# Side-chain swaps in a nanobody against MopA

Our starting design is a 124-residue nanobody that sits against a largely helical surface of its target, the molybdenum-pterin-binding protein MopA. Every structure and change in binding described here is a computational prediction, not an experimental observation.

Target sequence: MKDDLSVNKDISLRINLGTRPIFGHGKAKLLDAILVHGSISAAARKIGMSYRRAWLLTDAMNQDFKSPLIESSLGGKGGGGAKLTEEGIKVLNLFRSMEKKAQKSLINEKKLFSSFINFNDEE

Starting nanobody: EVQLVESGGGVVQPGGSLRLSCAASGFILSDYTMYWYRQAAGIERELIASIDSDGDTMRADSVKGRFTISRDNSENTMYLQMNSLRAEDTGLYYCVKPEEYTEEVLRSGNLYHWGQGTLVTVSS

A model of the two together, with the target as the first chain:
């Protein structure tokens, strides 16, 4: 496998509506972190993202989907709790299923594509 | 058929250690973000740790520095190493898997598959 793309991080999905990004790996990681840490500020620290960027992403997700994906329990900005809504969990689970399917469906093509890649770290 | 079988619970003194195991069958554990939850009597279930398909882990602040989640992909098994146990860690510990996306799962609202749980009691 030295001559192949990594199974875990070699292809990423991004869902767009025209030029507007709707959902992708970064937003999914943020949702994972909110689920575990129960706040936007703690989630941001875990994944190495600024609080302002994390807040903007949660706000964008809550606007871009028909129902909110994240709810704040005390007014939001780093002082309160946050958790995923039922819709947030559904969106996250579906996206992870899409990632898995894409990776598995492209195994042969990823191997062929690897033949073009320079895996030499020296130069 | 998806099965999650937790083991390793027991009675331990404060400051002690336990290692919980979750043996998974019917799916490849490393394809999913997996979770450990716990529940003390009369309290809501608490998410305490996760490990994603890349092997990246997260832990709740209540267990940071004391608990470590890991997995062995060759054994299809997830673990929770619990150190420096405290009385407040007493509870039923569950291994949790997201359900596969289907119209039936979305309709039913059962978004997670839960194990039966293993009891951890921390008492002097």

Residues are numbered sequentially along each chain, not by an antibody scheme. In the binder's CDR1, Asp31 and Tyr32 lie against target Lys100, and Asp31 forms a salt bridge with target Lys104. Binder Tyr35 and framework Leu47 meet target Leu35. In CDR2, Met58 nestles among target Asp32, Ala33, Val36 and Lys46. CDR3 covers target Ile89, Lys90 and Leu94, and its Glu100 pairs with target Lys100.

Trial 1. The binder with E99M+L111N should bind MopA far more avidly than the starting design. Both swaps are in CDR3. Asn111 keeps the leucine's contacts with target Ile89 and Lys90, adding a hydrogen bond to Glu86 and a backbone hydrogen bond to Asn93. Met99 just grazes target Asn93, where Glu99 had no lasting contact, and binder Tyr101 settles against target Lys90 and Asn93. An amide plausibly suits this partly polar patch, though we cannot separate the two swaps. Both carry forward in the current lead.

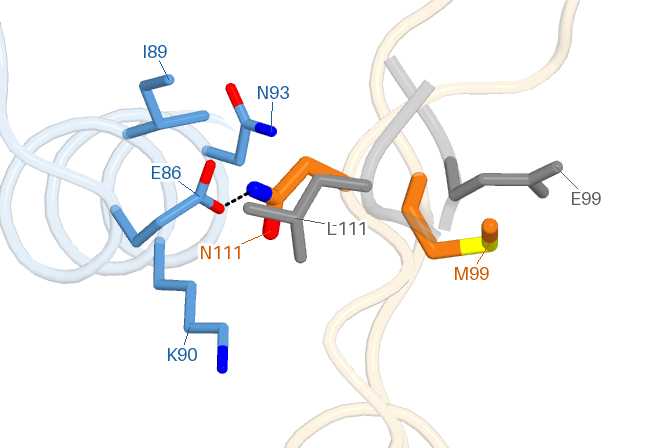
E99M+L111N with target Glu86, Ile89, Lys90 and Asn93, showing old side chains in gray, new ones in orange and target residues in blue. These views use one predicted model apiece and draw its polar contacts as dashes; some don't hold up in repeat predictions, and the text doesn't count them.

Trial 2. The P98H swap is predicted to reduce affinity sharply. Pro98, in CDR3, rests against target Asn93, and with histidine there the binder cannot be placed reliably. The loop may need proline's rigidity or compactness, and we keep it.

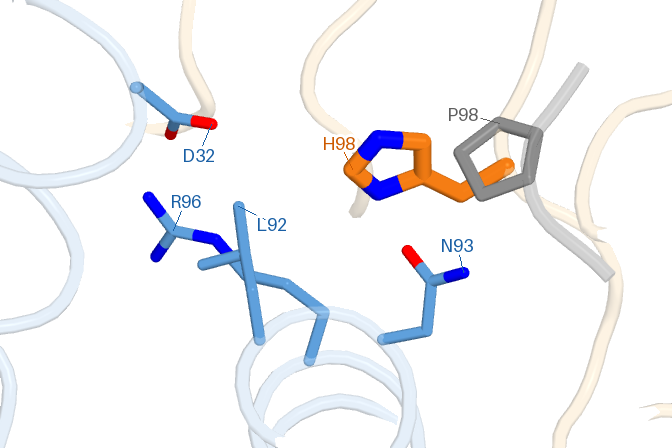
P98H with target Asp32, Leu92, Asn93 and Arg96.

Trial 3. Carrying R59N, the binder forms a modelled interaction stronger than the current lead's. At this CDR2 position, arginine and asparagine both merely brush target Val36 and His37, so the contacts do not explain the gain. Asn59 joins the lead.

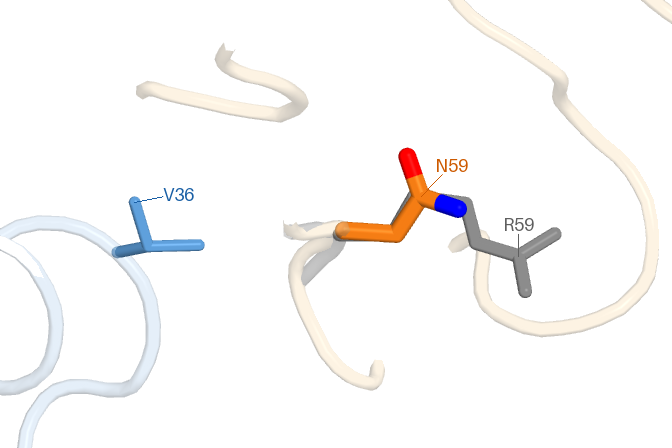
R59N beside target Val36.

Trial 4. With Y32Q+Y101W, the binder should bind far less avidly than the current lead. In CDR1, Gln32 trades tyrosine's packing against target Lys100 for a hydrogen bond. In CDR3, Tyr101 spans target Lys90, Asn93 and Leu94 and hydrogen-bonds to Asn93, whereas Trp101 retains only Leu94. Binder Asn111 also loses target Glu86 and Lys90, although binder Asn59 gains a backbone hydrogen bond to target His37. The larger ring may unsettle CDR3, but either swap could be responsible, and neither stays.

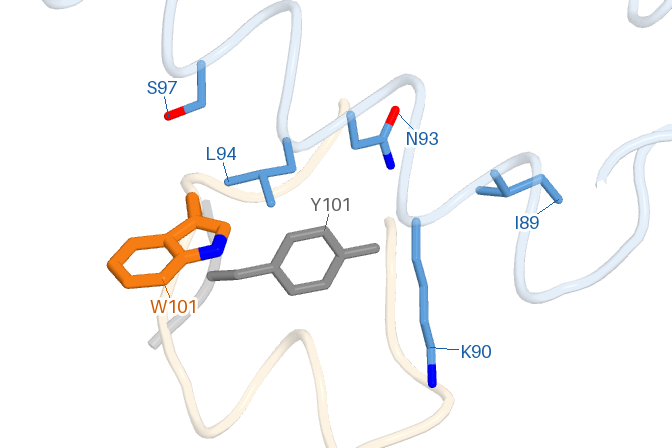
Y101W with target Ile89, Lys90, Asn93, Leu94 and Ser97.

Trial 5. The G109K swap enhances predicted affinity. Gly109, in CDR3, skims target Glu86 and Lys90, and the lysine skims only Glu86. Next door, however, binder Ser108 gains a backbone hydrogen bond to target Lys90. Replacing glycine may steady the loop, and a positive charge may suit the nearby glutamate. We carry Lys109 forward.

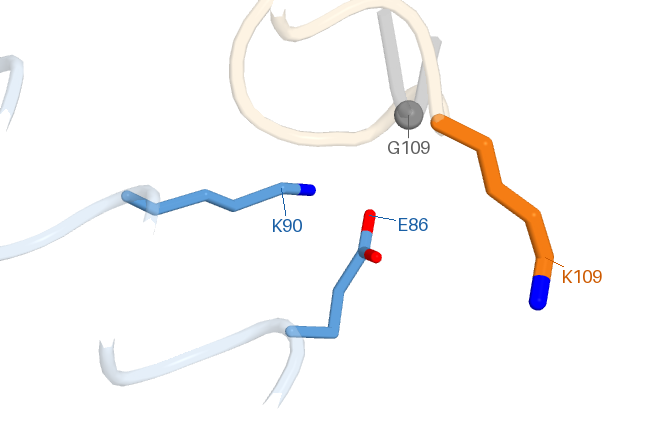
G109K with target Glu86 and Lys90.

Trial 6. With S53P+D56N, the computed interaction is much weaker than the current lead's. In CDR2, Ser53 makes a backbone hydrogen bond to target Asn8, which proline hardly reaches. Neither Asp56 nor Asn56 holds a steady contact. Farther off, binder Tyr101 lets go of target Lys90 and Asn93. Proline restricts the backbone and might shift how the binder sits, though it is not tested alone. We drop both swaps.

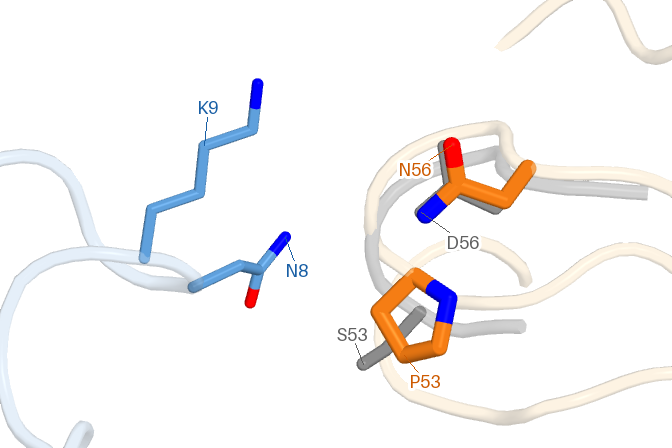
S53P+D56N with target Asn8 and Lys9.

Trial 7. The binder with D31W should bind much less avidly than the current lead. Tryptophan at this CDR1 site lies against target Lys100 and Lys104, but gives up aspartate's salt bridge to Lys104. Binder Tyr101 and Leu106 also lose their packing against target Lys90. The lysine pair seems to prefer a small acid to a large ring, and Asp31 stays.

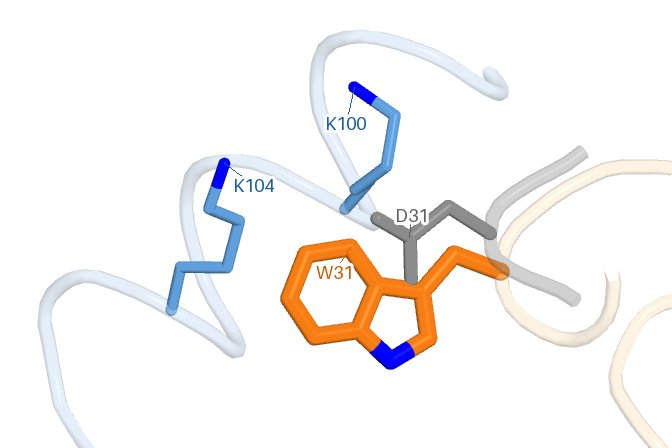
D31W with target Lys100 and Lys104.

Trial 8. The I28Y swap is about neutral for predicted affinity. Isoleucine and tyrosine each make only glancing contact with target Lys104, which suggests this CDR1 position is peripheral. The current lead keeps Ile28.

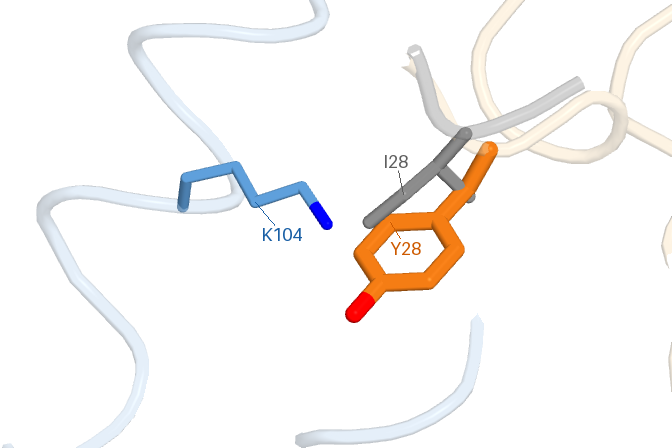
I28Y beside target Lys104.

Trial 9. Carrying Y35F+N111D, the binder is expected to interact far more weakly than the current lead. Binder Tyr35 touches target Leu35, and binder Asn111 hydrogen-bonds to target Glu86, but the variant gives no dependable structure to compare. Aspartate might repel that glutamate, or the lost tyrosine hydroxyl might matter. Neither swap is kept.

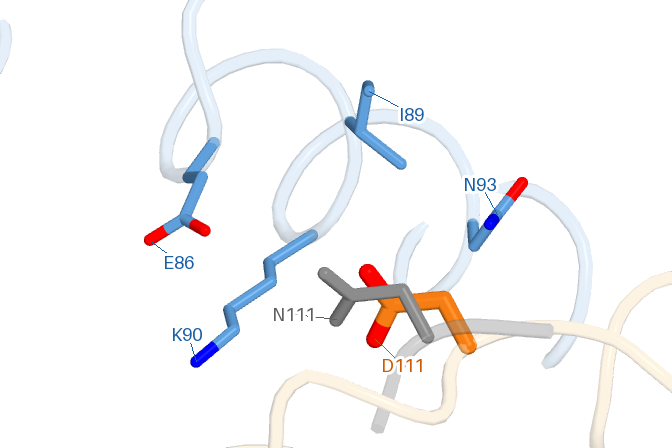
N111D with target Glu86, Ile89, Lys90 and Asn93.

Trial 10. The binder with M58N+S108Y should bind far less avidly than the current lead. Asn58 keeps target Ala33 and Val36 and hydrogen-bonds to His37, but loses methionine's contacts with Asp32 and Lys46. Tyr108 forfeits serine's backbone hydrogen bond to target Lys90. Binder Asp52 gains salt bridges to target Lys29 and Arg96 while approaching the like-charged Asp32, and binder Tyr101 and Asn111 both lose contacts. The new polar bonds apparently cannot repay these losses, and the lead stands.

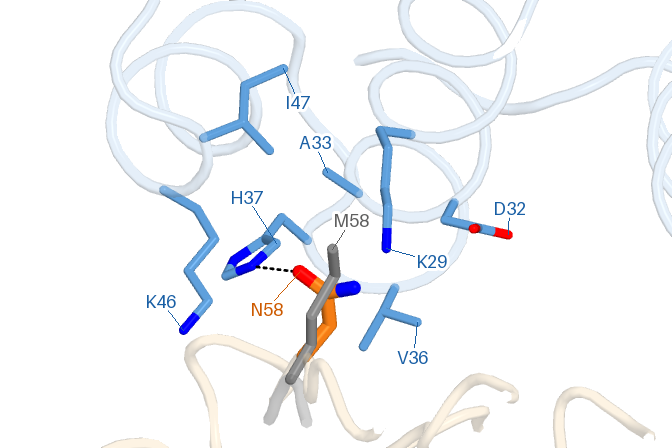
M58N with target Lys29, Asp32, Ala33, Val36, His37, Lys46 and Ile47.

Trial 11. The N59Y+E100D pair reduces predicted affinity. Tyr59, like asparagine, only brushes target Val36 and His37. Binder Asp100 keeps the salt bridge to target Lys100 and adds a hydrogen bond to Ser97. These contacts leave the decline unexplained, and we take neither swap.

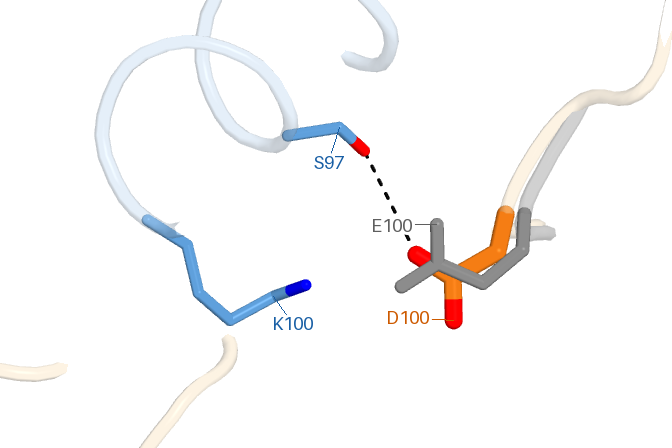
E100D with target Ser97 and Lys100.

Trial 12. Carrying M58L+P98L, the binder forms a far weaker modelled interaction than the current lead. In the lead, Met58 fills its patch around target Val36, and Pro98 lightly touches target Asn93. The variant's placement is too uncertain to show what replaces those contacts, and both swaps are set aside.

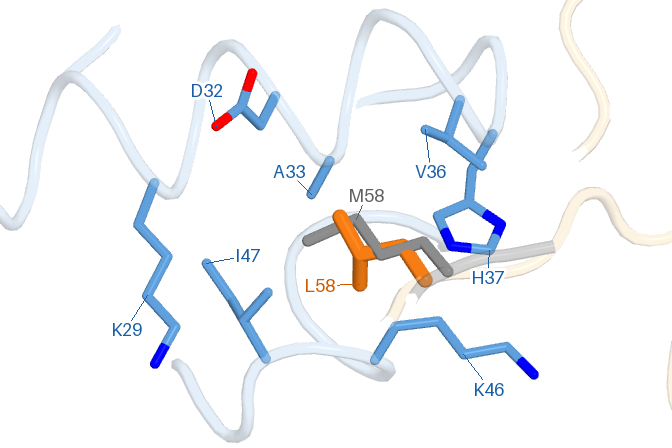
M58L with target Lys29, Asp32, Ala33, Val36, His37, Lys46 and Ile47.

Trial 13. With M58F, the binder should bind far less avidly than the current lead. No trustworthy arrangement emerges, so we can only infer that a rigid ring fits poorly where flexible methionine lies among target Asp32, Ala33, Val36 and Lys46. The lead is unchanged.

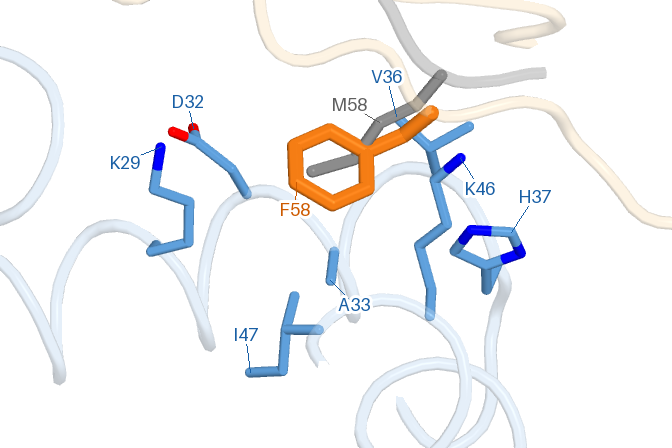
M58F with target residues including Asp32, Ala33, Val36 and Lys46.

Trial 14. The M58L swap alone greatly reduces predicted affinity. Leucine touches the same target residues as methionine, and binder Asp56 even gains a salt bridge to target Lys9, so the contacts do not account for the loss. Considering asparagine and phenylalanine too, we may suspect that this site needs methionine's long, unbranched shape. Met58 stays.

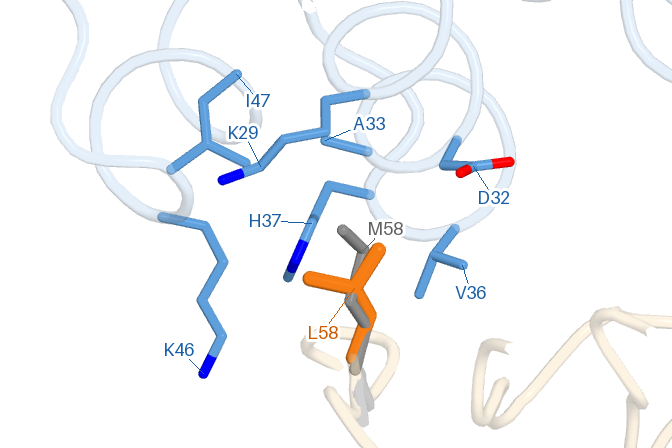
M58L with target residues including Asp32, Ala33, Val36 and Lys46.

Trial 15. Carrying D54Q, the binder forms a computed interaction that roughly matches the current lead's. In CDR2, Asp54 leans on target Lys9, while glutamine finds no steady partner. Binder Pro98 meanwhile settles against target Asn93. The Lys9 contact looks dispensable, but with no clear gain we keep Asp54.

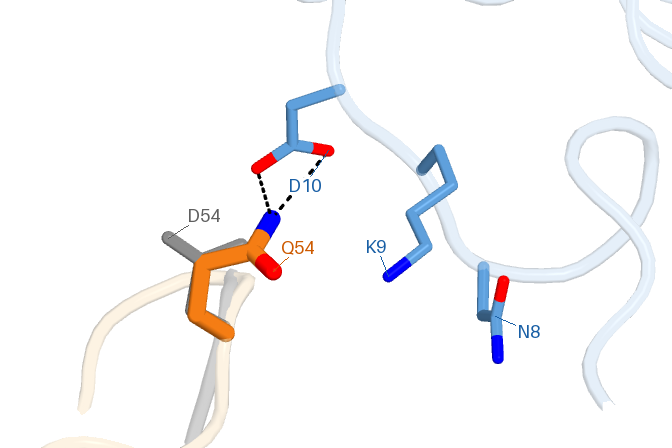
D54Q with target Asn8, Lys9 and Asp10.

The best design of the series carries R59N+E99M+G109K+L111N. It is predicted to bind far more strongly than the start, and its interface is modelled with confidence.

Final nanobody: EVQLVESGGGVVQPGGSLRLSCAASGFILSDYTMYWYRQAAGIERELIASIDSDGDTMNADSVKGRFTISRDNSENTMYLQMNSLRAEDTGLYYCVKPMEYTEEVLRSKNNYHWGQGTLVTVSS

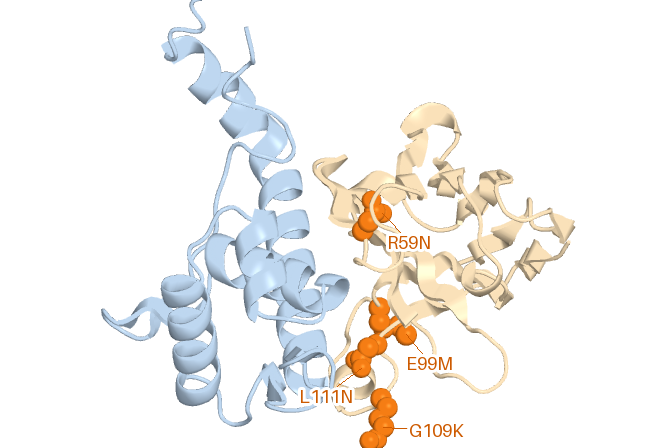
The whole final complex, with the target in pale blue, the binder in pale orange and side chains that differ from the start as orange spheres.

So what does MopA want from a binder? Along the target's helical stretch from Glu86 to Leu94, the predictions favor a CDR3 that combines packing with hydrogen bonds, through Tyr101, Asn111 and backbone bonds from Leu106 and Ser108. They prefer proline at binder position 98 and lysine over glycine at 109, while Met99 and Asn111 earn their place as a pair. Near target Val36, they favor methionine at binder position 58 and asparagine over arginine at 59. Opposite target Lys100 and Lys104, the favored design keeps its acidic Glu100 and Asp31.

The predictions argue against leucine or phenylalanine at binder position 58, histidine at 98 and tryptophan at 31. Proline at 53, tryptophan at 101 and aspartate at 111 are also suspect, though each is tried only alongside another swap. Binder positions 28 and 54 appear more forgiving.